This site posed a problem of mixed chemistry: aromatic rings on its strands, which are best buried, lay alongside arginines on its loops and helices, which are costly to bury without polar partners. The target was a transporter from Bacillales, possibly just one domain of it, and the binder was an 87-residue minibinder. All structures and outcomes here came from a model, so they are plausible predictions that no experiment has checked.

Target: MNENLRVPTATPVPTAAPPEIAPLSIGGQQGARGIRRCLFTNTYIWLNNGQQFWYFPTFVTRQRISGFRWGRLGWVYHSINPNQVWSFQCM

Starting binder: SEAELIQKIIELQIKFIEENGSLVPIDLEEEDDEEDEEEFFDDDNGSTKDVTGVAEIDGKWYEVLLTQKQVKQLEKIQEEVNAEQSS

Structure prediction before any mutation:
Amino acid sequence: MNENLRVPTATPVPTAAPPEIAPLSIGGQQGARGIRRCLFTNTYIWLNNGQQFWYFPTFVTRQRISGFRWGRLGWVYHSINPNQVWSFQCM
Amino acid sequence: SEAELIQKIIELQIKFIEENGSLVPIDLEEEDDEEDEEEFFDDDNGSTKDVTGVAEIDGKWYEVLLTQKQVKQLEKIQEEVNAEQSS
């Protein structure tokens, strides 16, 4: 079990820019419920404070979402408080 | 490079979870159906103080039990690696 633990080669690392077109938020506020289905997937995040951005989540707990936020300099390590998430959408 | 940094941070996450966490295997296809159950999200207010998360190890998904202290410890390790890569 532990002898085979390594970074999975099939797990995508975000090296390309995410889509420029933001998806439509449907159904209003839904919070961060279910966001772990989006692990290692380009995910568009809407925060309660009005911020929105592409994100690549790599670890999700009830208290913290960890991953990489798309910015002008590329993907940058960034943590999100799940309580601040208005909605999310991943493909 | 950025991709190498990202992969290093993910690798450290996996090692930390393996060394410190309790792992419960998740059948990914069936876990999707179970996740649709609202009980964990609507009613489960975190009755325990321990924090649960999700990890992928060797192509398989695991539910991970970590304490709040361990989650903060993992964050510090990842932030330190991110900072070291810059220097």

The starting design was the first running best. Substituted residues always belong to the binder, and the partners they touch to the target.

## Variant 1: I6A

Ile6, in the binder's first helix, lay against Val13, Pro14 and Phe68. Versus the running best, I6A was predicted to be the weaker binder. The model could not place it reliably, probably because a methyl group was too small to fill that hydrophobic patch.

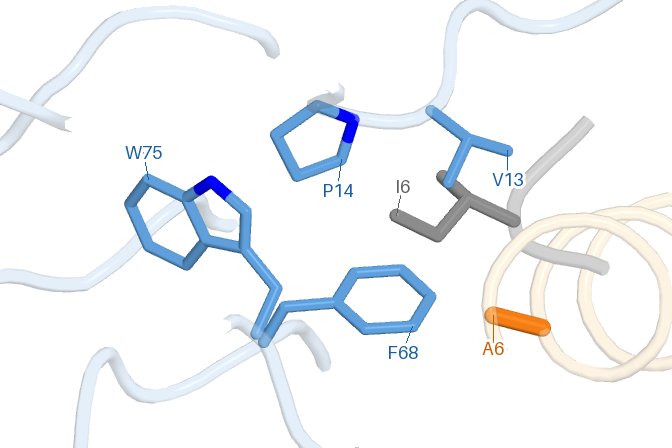
I6A beside target Val13, Pro14, Phe68 and Trp75, with the old side chain gray, the new one orange and target residues blue. Only one of the repeated predictions is pictured each time, with dashes for its possible hydrogen bonds; the text goes by what most predictions agree on, which may be fewer bonds.

## Variant 2: I10T/G59N

Ile10, a turn further along, rested on Thr58, while loop residue Gly59 had no stable partner. With I10T/G59N, computed binding came out weaker, and no dependable pose emerged. A smaller, more polar residue at 10 may have loosened the packing, though replacing the glycine could also have strained the loop.

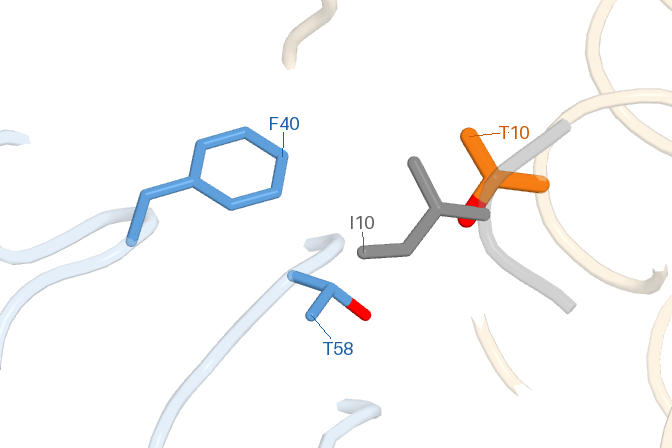
I10T near target Phe40 and Thr58, with the variant laid onto the earlier design's pose.

## Variant 3: Q13H/I14T

In the first helix, Gln13 hydrogen-bonded to the backbone of Thr58 and leaned on Phe59, while Ile14 only grazed Arg6, Val7 and Pro8. The predicted outcome for Q13H/I14T was a loss of affinity. Its placement was uncertain. Gln13 had more contact to lose, but the pair could not be separated.

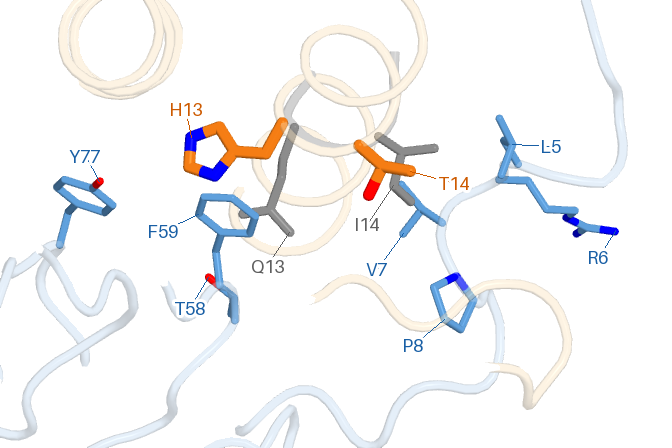
Q13H/I14T with target Arg6, Val7, Pro8, Thr58 and Phe59.

## Variant 4: Q13I

Here Gln13 alone was replaced, removing the amide that reached Thr58 beside Phe59. The model judged Q13I detrimental and found no trustworthy pose. Isoleucine has no side-chain hydrogen-bonding group, which suggested that hydrophobic contact alone was not enough here.

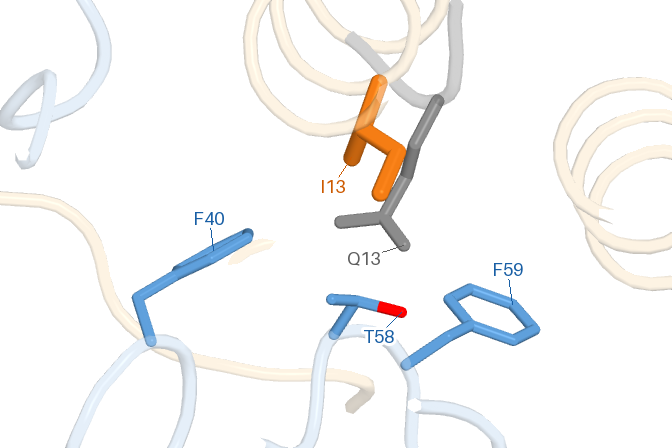
Q13I with target Phe40, Thr58 and Phe59.

## Variant 5: E75D

Glu75, in the third helix, lay along Arg64 and formed a salt bridge with it. The modelled affinity of E75D was much higher, and it became the running best.

Asp75 kept both interactions with Arg64 and added hydrogen bonds to Tyr77 and Ser79. Being one methylene shorter apparently put the carboxylate within reach of those hydroxyls as well as the charge. Elsewhere, binder Ile6 reached Trp75, binder Gln13 added a bond to the Thr58 side chain, and binder Thr52 paired backbones with Arg62.

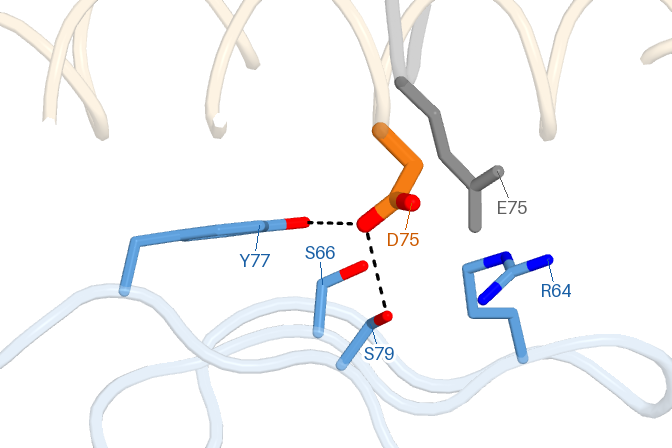
E75D with target Arg64, Ser66, Tyr77 and Ser79.

## Variant 6: L28F/G59L

Leu28, in the second helix, sat against Arg36, and Gly59 still had no steady partner. L28F/G59L was expected to be a far weaker binder than the running best, and it could not be positioned with confidence. Either a ring crowding Arg36 or the loss of the loop glycine could have been responsible.

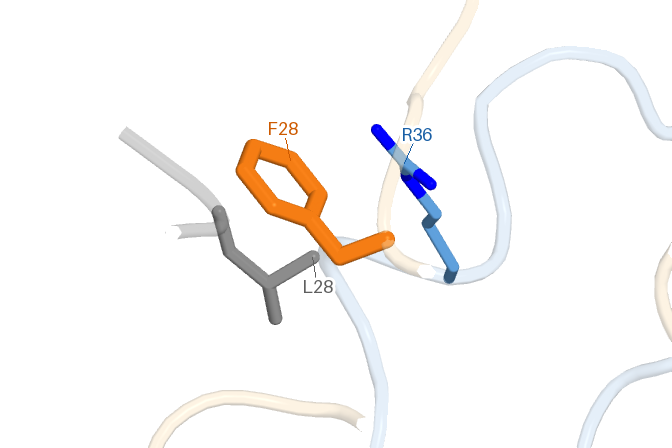
L28F near target Arg36, with the variant laid onto the earlier design's pose.

## Variant 7: I6A

In the design carrying Asp75, Ile6 touched Trp75 as well as Val13, Pro14 and Phe68. With I6A, predicted binding came out much weaker. Again there was no reliable pose, so the improvement in the third helix evidently could not replace this hydrophobic packing.

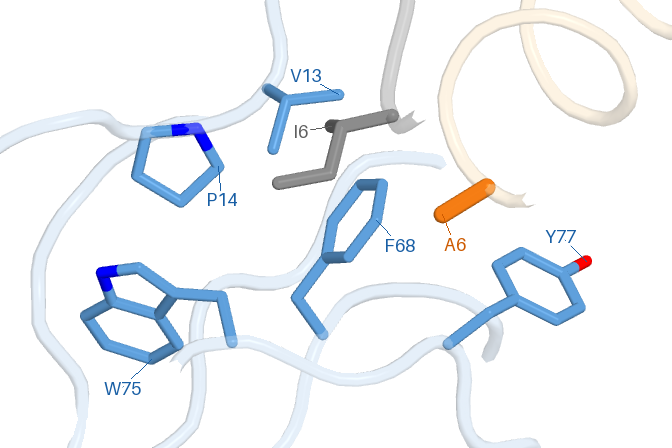
I6A with target Val13, Pro14, Phe68, Trp75 and Tyr77.

## Variant 8: Q13W

Gln13 now bonded to both the backbone and side chain of Thr58, and touched that residue and Phe59. For Q13W, the prediction was a large loss of affinity, with no convincing pose. A rigid indole probably could not reproduce the slender amide's fit.

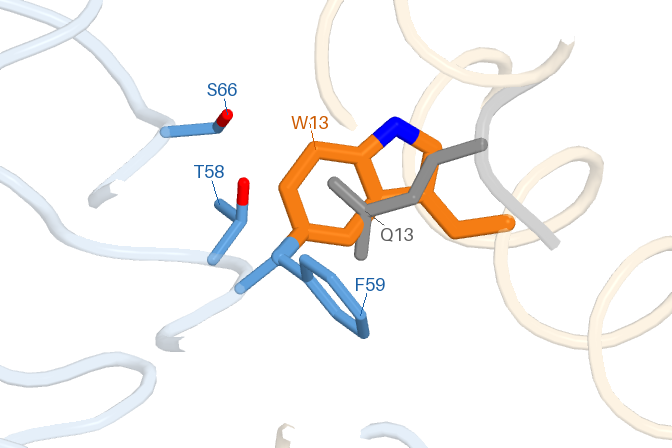
Q13W with target Thr58, Phe59 and Ser66.

## Variant 9: V54Y/A55T

On the second strand, Val54 contacted Arg36 and Leu39 and paired backbones with Val60, while Ala55 touched Phe59. The computed verdict on V54Y/A55T was beneficial, making it the running best.

Tyr54 kept the backbone pairing and both lay against Arg36 and hydrogen-bonded to it. Thr55 bonded to the backbone of Thr58. These new polar contacts plausibly outweighed what was lost, including binder Ile17's contact with Phe59 and binder Thr52's pairing with Arg62. Neither substitution was tested alone.

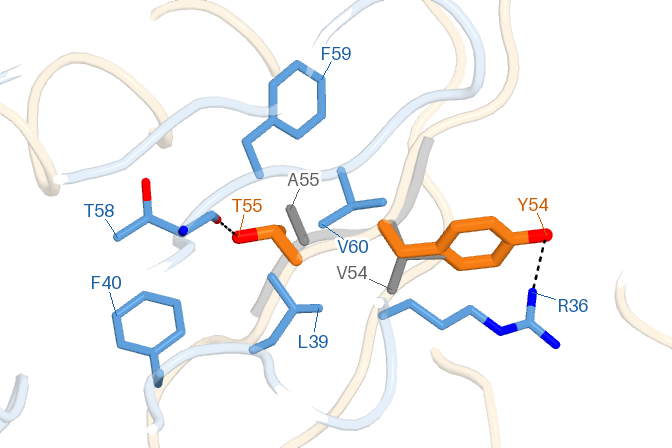
V54Y/A55T with target Arg36, Leu39, Thr58, Phe59 and Val60.

## Variant 10: I9D/Q13Y/E38D

Ile9, in the first helix, lay against Phe68 and Tyr77, Gln13 bonded to Thr58, and loop residue Glu38 brushed Arg62. The affinity of I9D/Q13Y/E38D appeared far lower in the model.

The binder shifted. Asp9 kept only Phe68, Tyr13 touched Thr58 and Phe59 without hydrogen bonding, and Asp38 had no lasting contact. Placing a charge against aromatic rings and removing the amide were both likely costs.

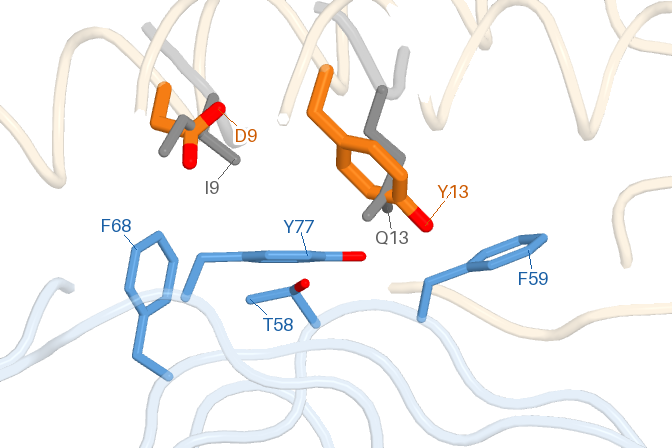
Q13Y and I9D with target Thr58, Phe59, Phe68 and Tyr77.

## Variant 11: Q13H/N82Q

Gln13 held Thr58, while Asn82, in the third helix, touched Tyr77 and bonded to its backbone. Q13H/N82Q was predicted to bind more weakly than the running best. His13 left Thr58 and Phe59 for Tyr77, and Gln82 found no steady partner. Both positions lost their hydrogen bonds, so either might have contributed.

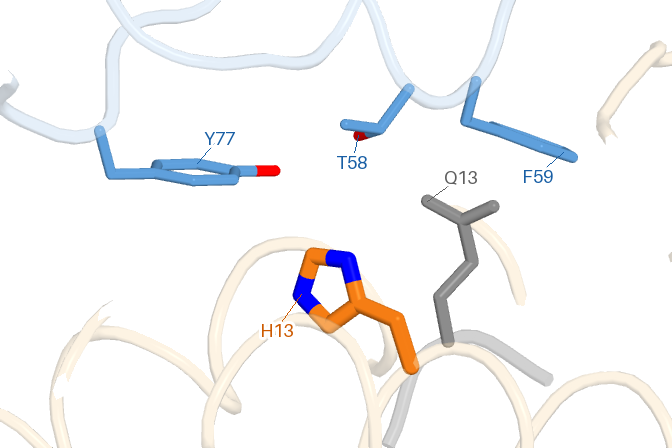
Q13H with target Thr58, Phe59 and Tyr77.

## Variant 12: Q13H/E56L

This variant replaced Gln13, the partner of Thr58, together with Glu56, which rested on Phe40 from the second strand. With Q13H/E56L, modelled binding came out far weaker. Leu56 still met Phe40, but His13 merely skimmed Phe59 and Ser66. The lost Thr58 bonds were the likelier cause, although a cost from leucine could not be excluded.

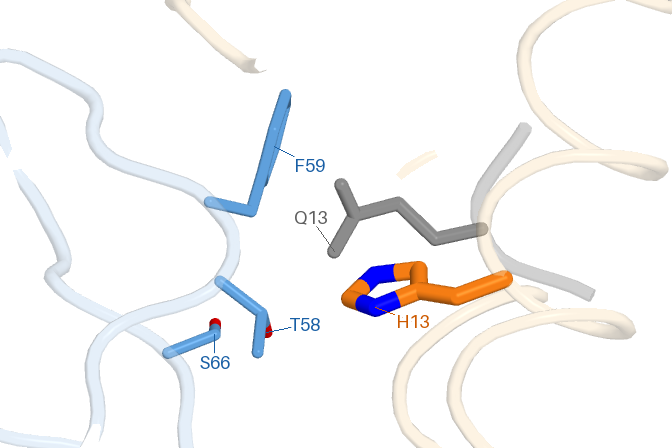
Q13H with target Thr58, Phe59 and Ser66.

## Variant 13: L28I/E39Y/E56N

Leu28 touched Arg36, loop residue Glu39 grazed Arg62, and Glu56 touched Phe40. The prediction for L28I/E39Y/E56N was essentially no change in affinity, so it was not carried forward.

Ile28 and Asn56 kept the same partners. Tyr39 bonded to the backbone of Ala32 and settled against Ala32, Arg33, Arg62 and Pro82, while binder Tyr54 lost its bond to Arg36. Gains and losses may have cancelled.

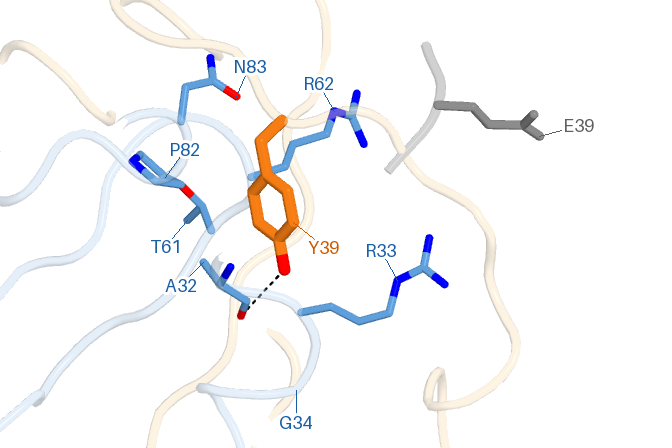
E39Y with target Ala32, Arg33, Arg62 and Pro82, with the old binder laid onto the new pose.

## Variant 14: E31G/L74I

Glu31, in the second helix, leaned on Arg37, and Leu74, in the third, on Phe59. E31G/L74I was computed to be detrimental. Gly31 made no stable contact, and although Ile74 kept Phe59, binder Gln13 lost that ring and its bond to the Thr58 backbone. Glycine may have destabilized its helix, or the branched isoleucine may have disturbed the packing around Phe59.

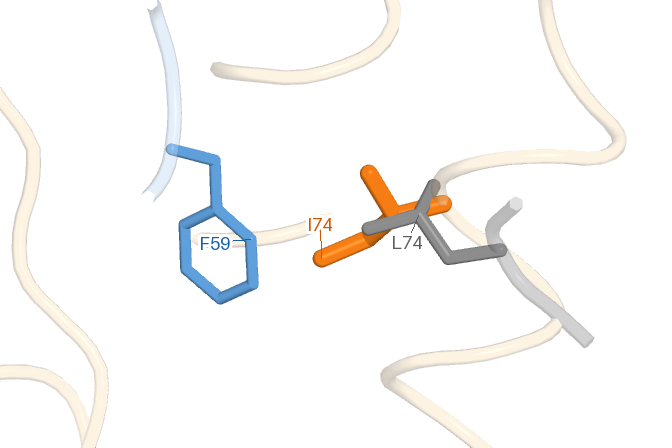
L74I against target Phe59.

## Variant 15: E35D/L66K/K72R

Glu35, in the second helix, had no steady contact in the running best. Leu66, on the third strand, covered Phe59, and Lys72, in the third helix, only brushed Arg64. Predicted affinity for E35D/L66K/K72R was much lower, and the pose was unresolved. A lysine charge against Phe59 was the most obvious suspect, though it was never isolated.

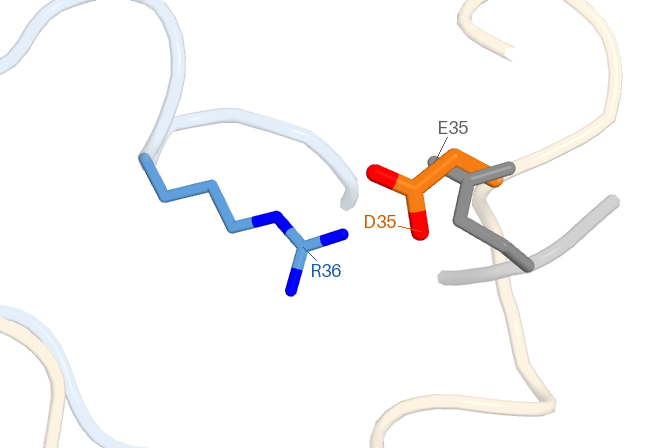
E35D near target Arg36, with the variant laid onto the earlier design's pose.

## Variant 16: V51D/G53L

On the second strand, Val51 rested on Thr61, and Gly53 lightly touched Phe59, Val60 and Thr61. Versus the running best, V51D/G53L was expected to bind far more weakly, and it had no credible pose. Aspartate suits strands poorly, and leucine may not have fitted where the two backbones approached each other.

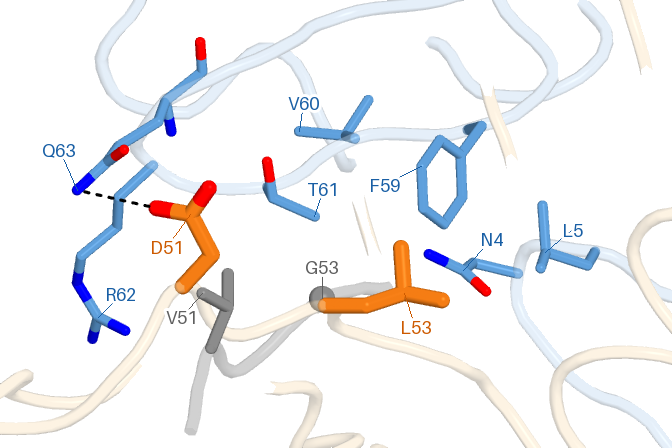
G53L and V51D with target Phe59, Val60, Thr61, Arg62 and Gln63.

## Variant 17: Q78L

Gln78, in the third helix, lay against Tyr77 and hydrogen-bonded to it. With Q78L, computed binding came out about equal, and the running best stayed.

Leu78 kept the packing without the bond, suggesting that covering the ring was sufficient. Binder Gln13 also lost its bond to the Thr58 backbone and binder Tyr54 its bond to Arg36, so neither bond seemed indispensable on its own.

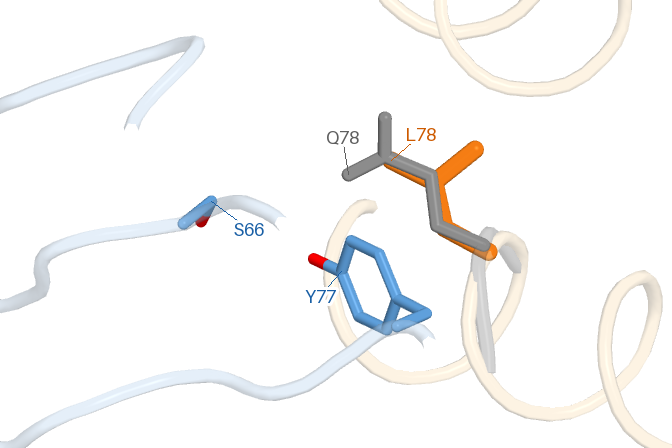
Q78L with target Ser66 and Tyr77.

## Variant 18: E31L/E56R/N82Q

Glu31 touched Arg37, Glu56 touched Phe40, and Asn82 held Tyr77 through packing and a backbone bond. The predicted outcome for E31L/E56R/N82Q was a gain of affinity, and it became the running best.

Leu31 lay against Arg36. Arg56 contacted Leu39 and Phe40 and bonded to the Leu39 backbone, probably helped by its length. Gln82 kept the Tyr77 interactions and added Val76, unlike in variant 11, so its behaviour seemed to depend on context. In the binder's loop, Phe40 reached Ala32 and Phe41 paired backbones with Arg62. No single substitution could be credited.

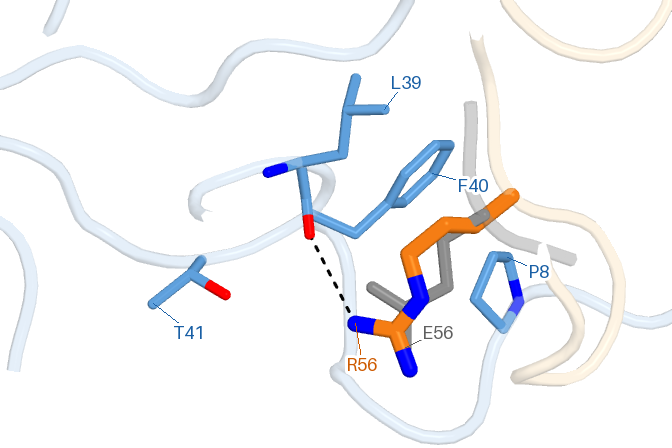
E56R with target Pro8, Leu39, Phe40 and Thr41.

## Variant 19: Y54W/Q68F/D75Q

Tyr54 bonded to Arg36, Gln68 in the third helix grazed Gln63, and Asp75 engaged Arg64, Tyr77 and Ser79. The model rated Y54W/Q68F/D75Q inconsequential, so it was not kept.

Trp54 lost the Arg36 bond but spread over Arg36, Val60, Thr61 and Arg62, and Phe68 settled on Gln63. Gln75 still touched Arg64 and bonded to Ser79, but lost the salt bridge and the Tyr77 bond. Broader packing may have offset the polar losses.

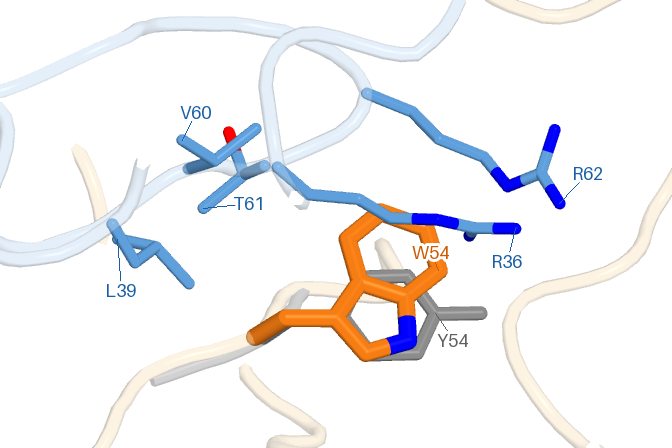
Y54W with target Arg36, Leu39, Val60, Thr61 and Arg62.

## The overall best and what the target wants

The best design was variant 18, carrying E31L/V54Y/A55T/E56R/E75D/N82Q. It had a confidently modelled interface and was predicted to bind far better than the start.

Final binder: SEAELIQKIIELQIKFIEENGSLVPIDLEELDDEEDEEEFFDDDNGSTKDVTGYTRIDGKWYEVLLTQKQVKQLDKIQEEVQAEQSS

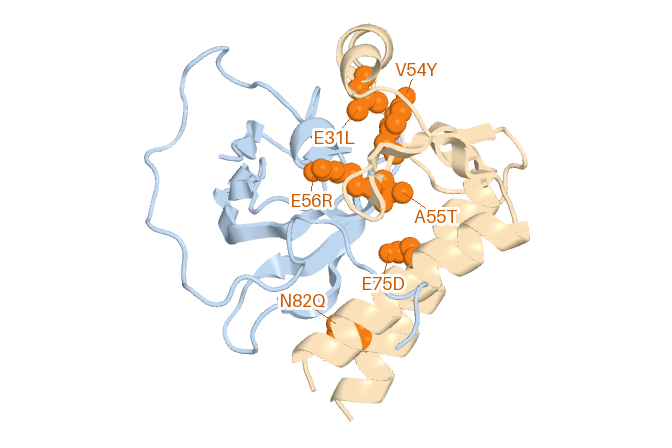
The final complex, with the target pale blue, the binder pale orange and side chains that differ from the start as orange spheres.

The predictions favored hydrophobic cover for the target's aromatic rings. Binder Ile6, Ile9 and Ile10 gathered around target Phe68, and binder Val64, Leu66 and Leu74 around target Phe59. Target Tyr77 accepted either glutamine or leucine at binder position 78.

They also favored polar groups with the right reach. The clearest cases were binder Gln13 at target Thr58 and binder Asp75 among target Arg64, Tyr77 and Ser79, the only gain traced to a single substitution. On the second strand, the preferred set was Tyr54 against target Arg36, with Thr55 and Arg56 bonding to the target's backbone.

The modelled results argued against shrinking binder Ile6 or replacing binder Gln13, where every alternative tried came in a weaker variant. With less certainty, since the substitutions came in groups, they also discouraged charges at binder positions 9, 51 and 66, bulk at 53, glycine at 31 and replacement of Gly59.